Designing a minibinder against a Pedobacter phage gp6-like head-tail connector protein

Target sequence: MITLPLAKQYLNIHPSNTTDDVMIQLLMDAAIIQATQITDADNSLIDLSLLKDVATNYMHRENYLDVDNGGLILSNTTVQIINKYRKVIIY

Starting binder: QNSSSEDYEQYYIFLHMFPEASDFINELFVELREAMARGSESSRRRIRQIIANIRDLEVERRHLSRLIRQLEEQQ

Structure prediction before any mutation:
Amino acid sequence: MITLPLAKQYLNIHPSNTTDDVMIQLLMDAAIIQATQITDADNSLIDLSLLKDVATNYMHRENYLDVDNGGLILSNTTVQIINKYRKVIIY
Amino acid sequence: QNSSSEDYEQYYIFLHMFPEASDFINELFVELREAMARGSESSRRRIRQIIANIRDLEVERRHLSRLIRQLEEQQ
């Protein structure tokens, strides 16, 4: 799983700059919730997909004029990694 | 008293992610070659998607390389 210090490093935010910590943590929590609905995997590629998910939504946070209630915008990188580890539902 | 242990943790996390991303890119190149060999009309859409996926992952791999280099310069 990812941590706030890891996400801030990925975003190139100095550890002492706490301006966006609450928002980054919220994005991390949302990313984790969305991923666990699709996959049980917890490995380096899943963690990379979570970081990318947080970064995508952090970088574009000002562009959400009427954000759907459905969750985070997924990058193509996140989609490919999540699909690689998507759990199989057999009816 | 020096650098925190968290800096070491972040460095090694990114350092591990880099080869995993590279391995996934290699898997996508295998899929690309297989899709090109099939040559069907439905394969053309899949080929374009695989190329886009490779491109996006290569952007991420370069980003990881920069993060790793930055942390190495800090020690």

All structures and outcomes here were computed, and none was checked by experiment.

Step 1. The binder edits Phe24→Tyr, Met36→Arg and Ile47→Ala were together predicted to be helpful. On binder helix 1, Tyr24 kept the old ring's packing against target Leu45, Ile81 and Lys84 but left Gln80. Positions 36 and 47 had no lasting target contact before or after. On helix 2, binder Asn53 and Asp56 gained hydrogen bonds to target Thr77 while losing others, and binder Leu57 settled against it. No single edit could be credited, and all three entered the working design.

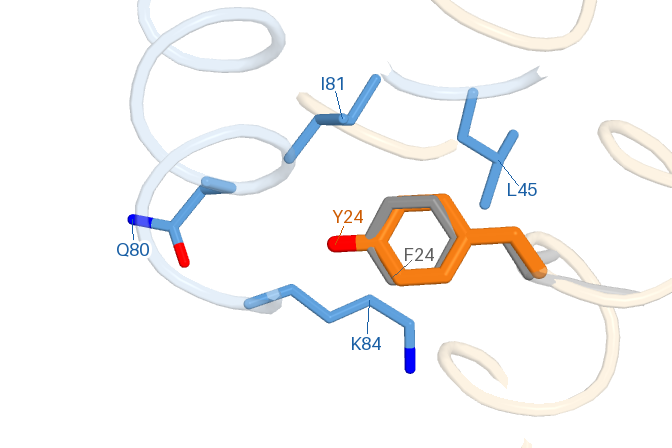
Phe24→Tyr beside target Leu45, Gln80, Ile81 and Lys84, with the old side chain gray, the new one orange and target residues blue. Each close-up shows one of several predicted models, with close polar atoms joined by dashes; the description keeps to bonds found in a majority of the models.

Step 2. Phe14→Trp with Leu64→Lys made the binder far less likely to bind, by the model. Phe14 had rested on target Leu6, Gln9 and Tyr10, and Leu64 on target Leu48. The variant could not be placed reliably, so its new contacts were unknown. Extra bulk or a charge on this largely nonpolar surface may have been responsible.

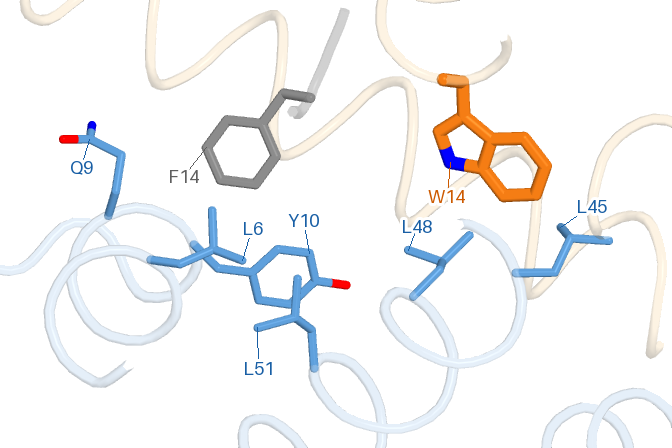
Phe14→Trp overlaid on the earlier pose, near target Leu6, Gln9 and Tyr10.

Step 3. Ala21→Val, Leu64→Tyr and Leu71→Lys were expected to reduce affinity sharply, and no dependable complex emerged. Ala21 had only grazed target Leu45 and Leu48, while Leu64 lay against target Leu48 and Leu71 against target Gln9. The larger residues at 21 and 64 may have crowded the target's leucines.

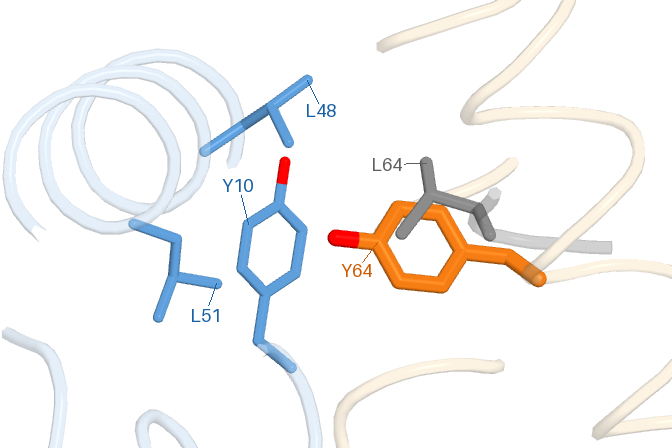
Leu64→Tyr with target Tyr10, Leu48 and Leu51.

Step 4. The pair Tyr24→Trp and Asp56→Arg was predicted to be very harmful, leaving the binder's position uncertain. Tyr24 had fitted against target Leu45, Ile81 and Lys84, and Asp56 had hydrogen-bonded to target Thr77. Tryptophan may have needed too much room, or arginine may have been repelled by the target's nearby Lys52.

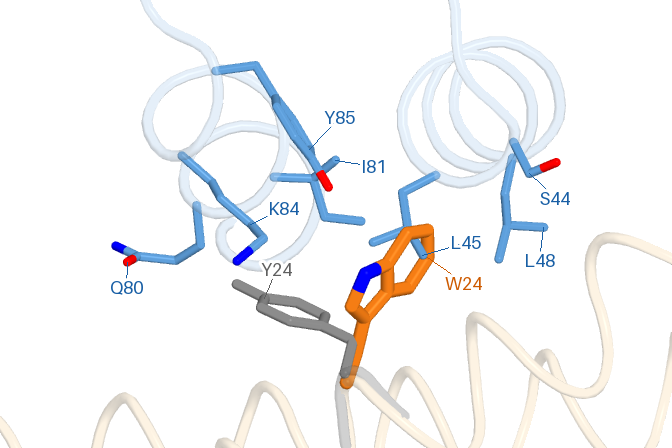
Tyr24→Trp overlaid on the earlier pose, near target Leu45, Ile81 and Lys84.

Step 5. With Glu60→Arg and Gln70→Glu, binding became much less likely in the model, which found no convincing arrangement. Glu60 had made a hydrogen bond to target Tyr10 and a salt bridge with target Lys52, and Gln70 a hydrogen bond to target Asn12. Putting a positive charge opposite that lysine was a plausible cause.

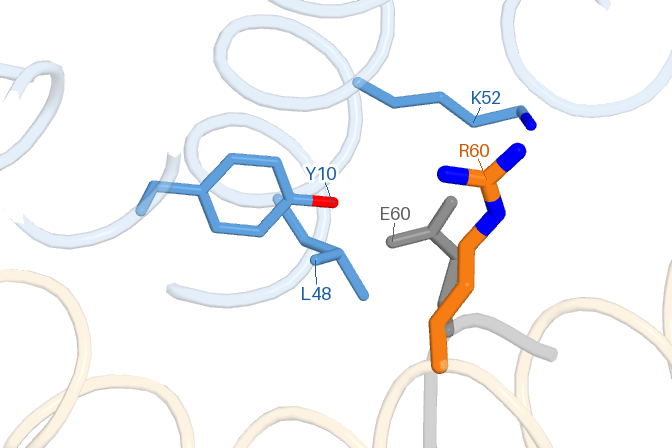
Glu60→Arg overlaid on the earlier pose, near target Tyr10, Leu48 and Lys52.

Step 6. Glu20→Leu and Tyr24→Met brought a steep fall in expected affinity. Glu20 had leaned on target Ser44 and Leu45, and Tyr24 on target Leu45, Ile81 and Lys84. Although both replacements were hydrophobic, the complex was not modelled with confidence. Flexible methionine may have been a poor substitute for a flat ring.

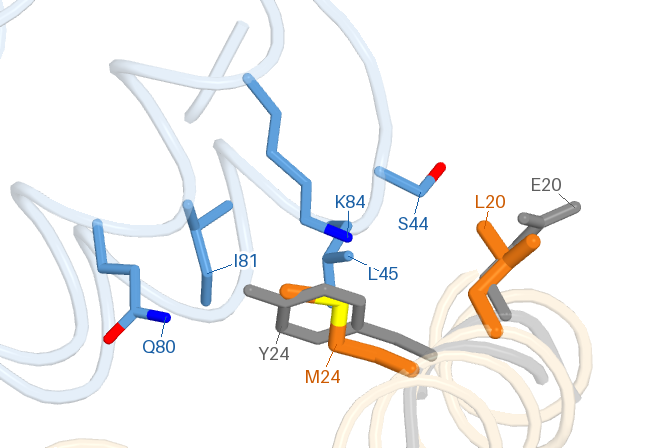
Tyr24→Met and Glu20→Leu with target Ser44, Leu45, Ile81 and Lys84.

Step 7. Ala52→Asp plus Leu67→Glu was predicted to do serious harm, and the docking became unreliable. Binder Ala52 had made no regular target contact, whereas Leu67 had covered part of target Tyr10. A carboxylate is costly to shield from water and would probably suit that aromatic ring less well than leucine.

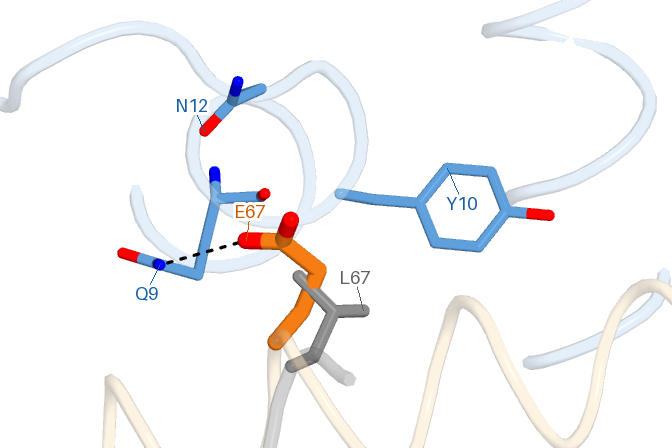
Leu67→Glu with target Gln9, Tyr10 and Asn12.

Step 8. Phe14→Ile, Arg46→Glu and Leu67→Phe left the design far less likely to bind, by the model, with no trustworthy placement. Phe14 and Leu67 had both touched target Tyr10, and Arg46 had hydrogen-bonded to target Gln80. The edits at 14 and 67 stayed nonpolar, so shape may have mattered, though the loss of arginine could also have contributed.

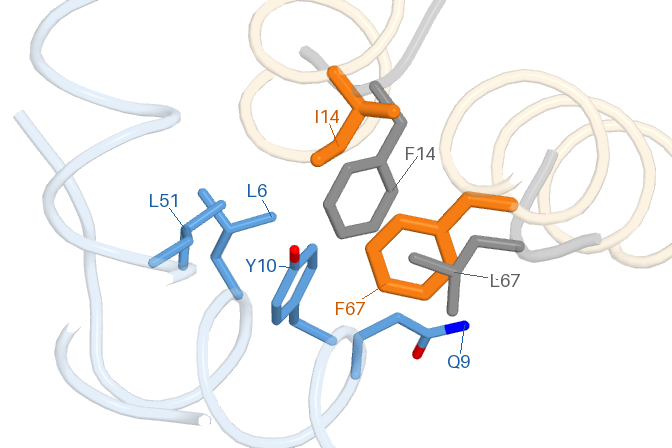
Phe14→Ile and Leu67→Phe with target Leu6, Gln9, Tyr10 and Leu51.

Step 9. Asp56→His, His63→Tyr and Leu64→Phe were expected to weaken binding greatly. The original residues had hydrogen-bonded to target Thr77, hydrogen-bonded to the backbone of target Tyr10 and packed against target Leu48, respectively. How the variant sat was unresolved, but each edit added bulk to the same face of helix 2, perhaps more than it could accommodate.

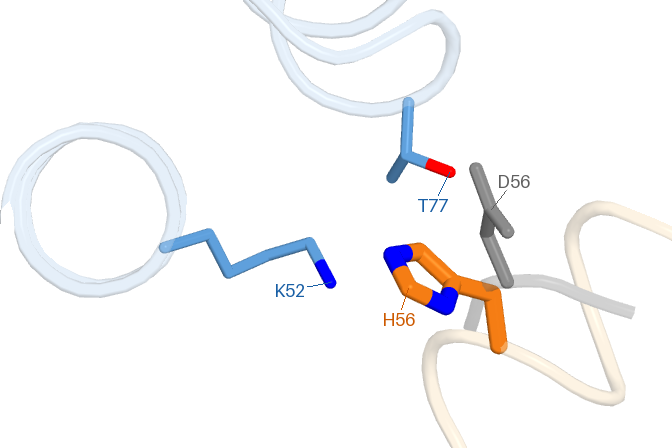
Asp56→His with target Lys52 and Thr77.

Step 10. For Glu20→Asn and Arg46→Phe, the prediction was one of severe harm, without a credible complex. Glu20 had touched target Ser44 and Leu45. Phenylalanine could not reproduce Arg46's hydrogen bond to target Gln80, and asparagine tends to destabilize helices, so either edit might have been costly.

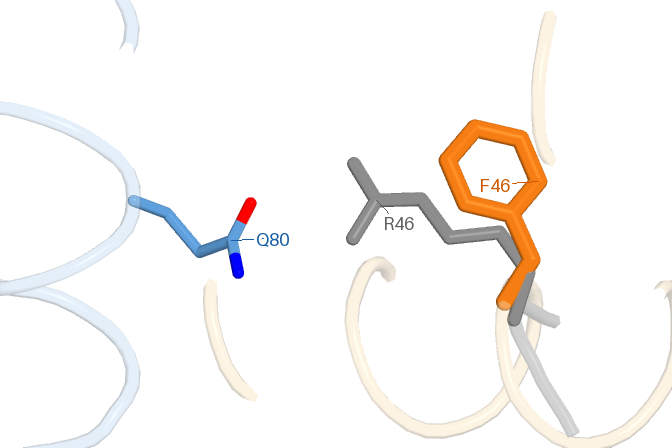
Arg46→Phe overlaid on the earlier pose, near target Gln80.

Step 11. His63→Tyr and Leu67→Tyr lowered expected affinity drastically, and the model could not settle the binder in place. Both original residues, a helical turn apart, had packed against target Tyr10, with His63 also hydrogen-bonding to its backbone. Two larger rings there may have competed for space.

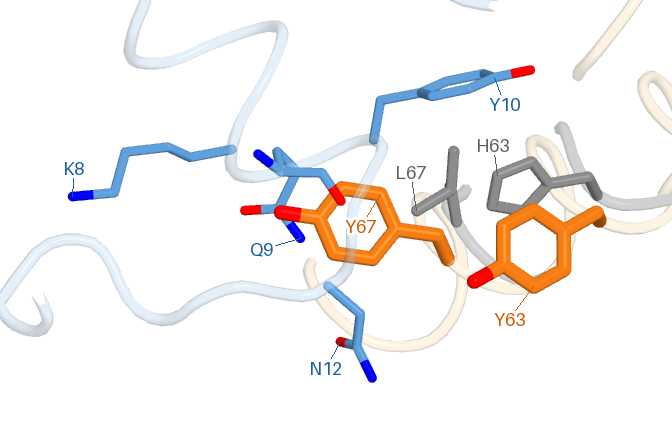
His63→Tyr and Leu67→Tyr overlaid on the earlier pose, near target Gln9, Tyr10 and Asn12.

Step 12. Phe14→Lys with His63→Tyr was predicted to be harmful, though less severely. Tyr63 preserved histidine's packing and backbone hydrogen bond with target Tyr10. Lys14, however, kept none of phenylalanine's contacts with target Leu6, Gln9 and Tyr10, and binder Glu9 replaced binder Gln10 against target Pro5 and Leu6. This pointed to the missing phenylalanine as the likelier cause.

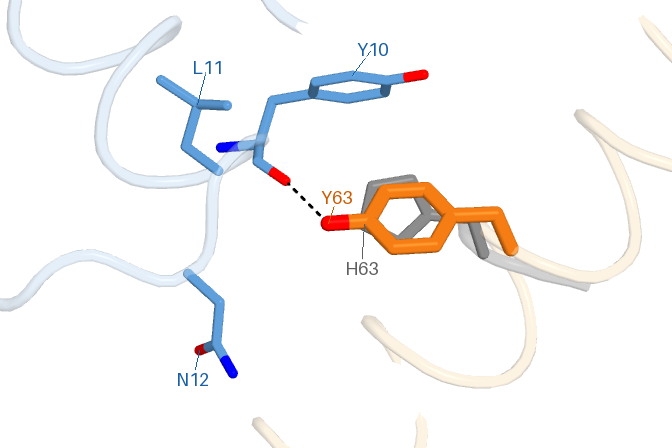
His63→Tyr with target Tyr10, Leu11 and Asn12.

Step 13. Glu27→Asp and Ala52→Thr were predicted to be harmless but brought no gain, and were not kept. The shorter aspartate lost the salt bridge to target Lys84, while binder position 52 stayed out of contact. Binder Glu60 also lost its salt bridge with target Lys52, which binder Asp56 now touched. Neither bridge therefore seemed essential.

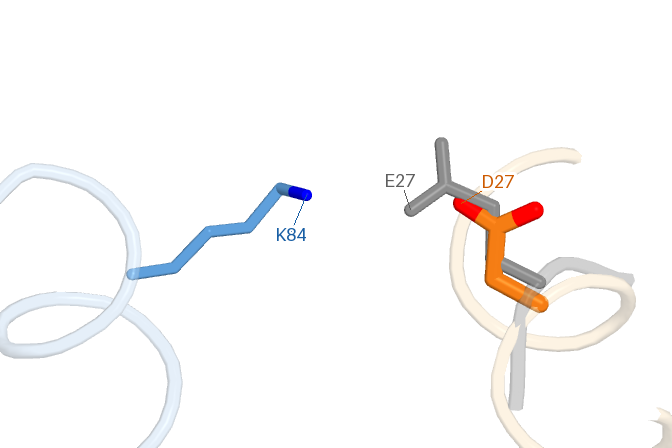
Glu27→Asp with target Lys84.

Step 14. Glu27→Leu and Asn53→Lys made binding far less likely, by the model, and gave no reliable structure for the complex. Glu27 had paired with target Lys84, and Asn53 had hydrogen-bonded to target Asn76 and Thr77. Since step 13 had shed the salt bridge at no evident cost, suspicion fell more on replacing the compact amide with a long, charged lysine.

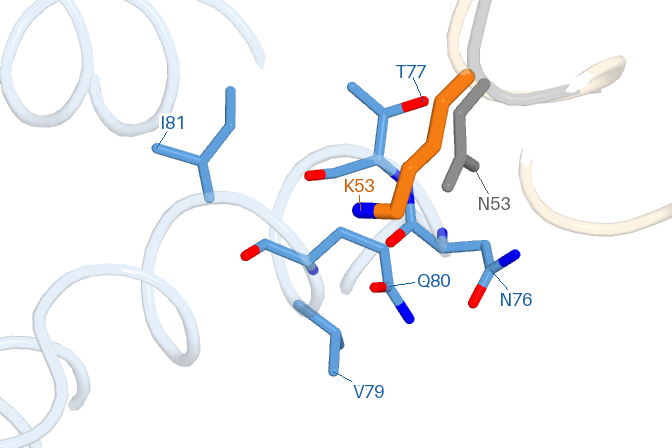
Asn53→Lys overlaid on the earlier pose, near target Asn76, Thr77 and Gln80.

Step 15. Gln10→Asn and His16→Glu were expected to enhance affinity. Gln10 had only packed against target Pro5 and Leu6; the shorter Asn10 kept the Leu6 contact and hydrogen-bonded to target Gln9 and the Pro5 backbone. Glu16 hydrogen-bonded to target Ser44, which histidine had merely brushed. Target Lys52 also switched its salt bridge from binder Glu60 to Asp56. The added polar contacts may have explained the gain, and both edits joined the working design.

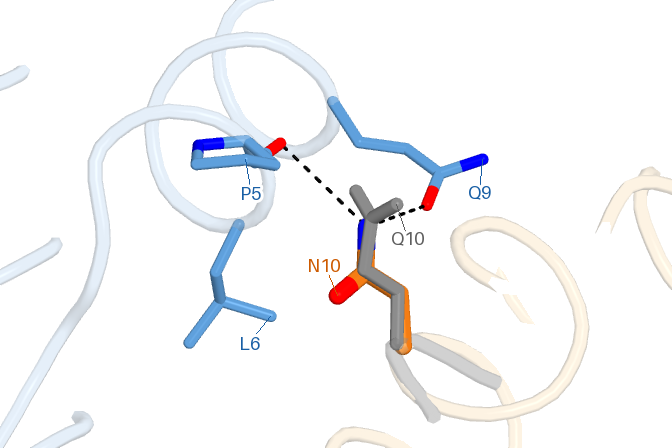
Gln10→Asn with target Pro5, Leu6 and Gln9.

Step 16. Pro19→Ala with Glu20→Ala left predicted affinity essentially unchanged. Position 19 remained off the interface, while Ala20 touched target Leu45 as well as Glu20's partner, Ser44. Binder Arg46 and His63 gained hydrogen bonds, but the Glu16 hydrogen bond and Asp56 salt bridge disappeared. These changes may have cancelled out, and the pair was set aside.

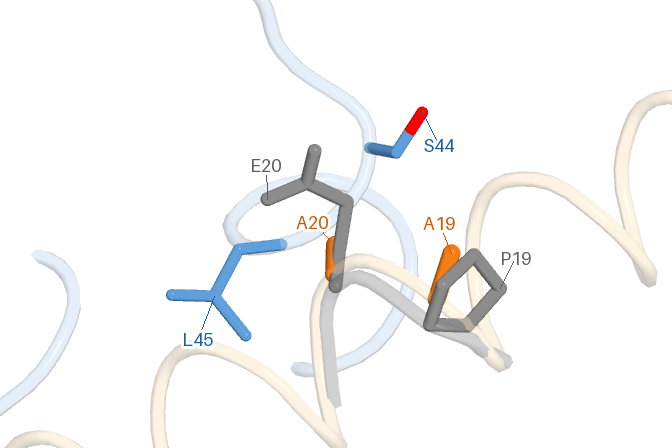
Glu20→Ala and Pro19→Ala with target Ser44 and Leu45.

Step 17. Met17→Arg, His63→Tyr and Leu64→Gln were predicted to be highly harmful, with the binding geometry left in doubt. Met17 had nestled among target Ser44, Asp47, Leu48 and Leu51, and Leu64 against target Tyr10 and Leu48. As Tyr63 had kept histidine's contacts in step 12, polar groups over the target's leucines seemed the more probable problem.

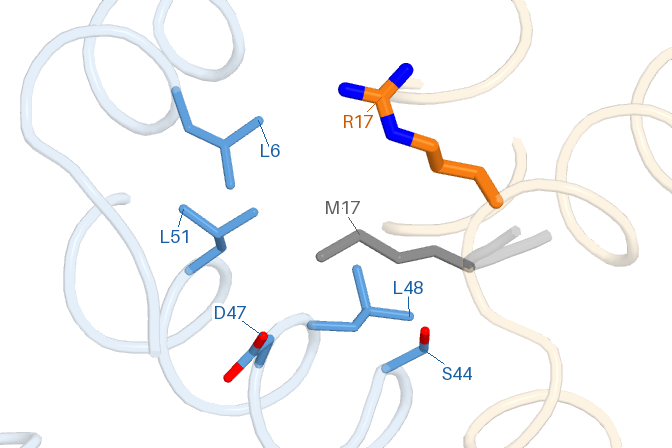
Met17→Arg overlaid on the earlier pose, near target Ser44, Asp47, Leu48 and Leu51.

Step 18. Glu6→Gln and Glu20→Ala made the design more likely to bind, by the model, and both were carried forward. Gln6 touched target Pro5 just as glutamate had, and Ala20 again reached target Leu45 alongside Ser44. Removing charges beside nonpolar residues may have helped. However, Ala20 had brought no net gain with a different partner in step 16, so it could not be credited alone.

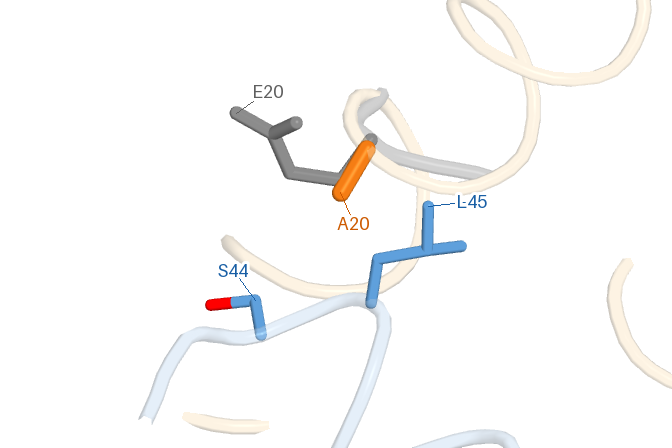
Glu20→Ala with target Ser44 and Leu45.

Step 19. Leu57→Phe and Glu60→Lys caused a large drop in expected affinity, and no well-supported complex remained. Leu57 had rested on target Thr77, while Glu60 had hydrogen-bonded to target Tyr10 and lain against target Lys52. As in step 5, a positive charge was introduced near that lysine, although the bulkier residue at 57 may also have interfered.

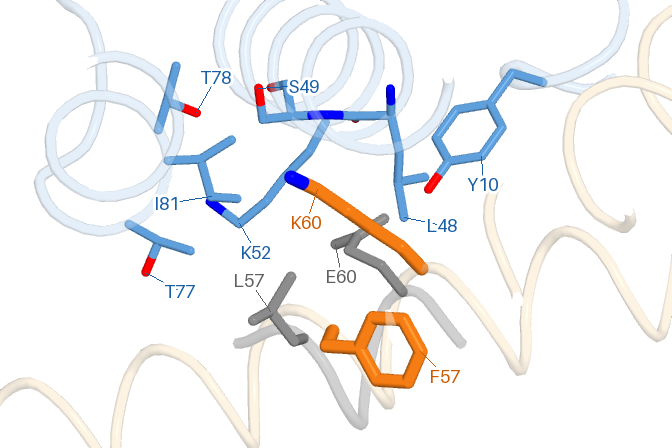
Leu57→Phe and Glu60→Lys overlaid on the earlier pose, near target Tyr10, Lys52 and Thr77.

The best design came from step 18 and combined Glu6→Gln, Gln10→Asn, His16→Glu, Glu20→Ala, Phe24→Tyr, Met36→Arg and Ile47→Ala. Its interface was modelled with confidence, and it was predicted to be far more likely to bind than the starting binder.

Final binder: QNSSSQDYENYYIFLEMFPAASDYINELFVELREARARGSESSRRRARQIIANIRDLEVERRHLSRLIRQLEEQQ

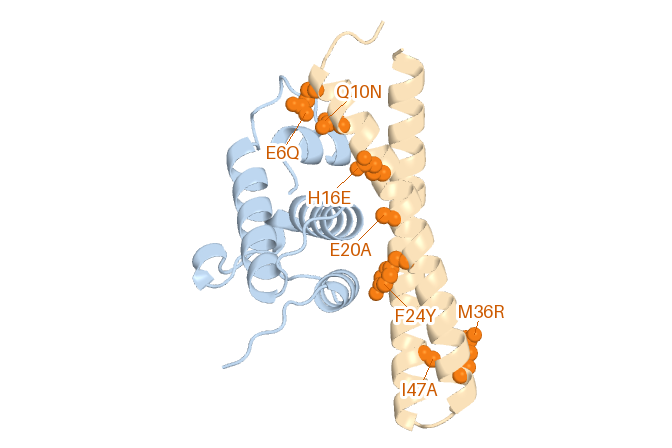
The final complex, with the target pale blue, the binder pale orange and side chains that differ from the start as orange spheres.

Because edits always came in groups, the lessons for single positions remained inferences. The predictions favored a closely fitted nonpolar core: binder Phe14, Met17, Leu64 and Leu67 over target Leu6, Tyr10, Leu48 and Leu51, with Tyr24 against target Leu45, Ile81 and Lys84 and small Ala20 beside target Leu45.

Around that core, they favored polar binder residues of suitable reach: Asn10 at target Gln9, Arg46 at target Gln80, Asn53 at target Asn76 and Thr77, and His63 at the backbone of target Tyr10. Acidic Asp56 and Glu60 suited the area around target Lys52, whereas Glu27's salt bridge appeared dispensable. The changes to avoid, by these predictions, were charged or polar groups in the core, larger rings at positions 14, 24, 64 and 67, and positive charges at 56 or 60.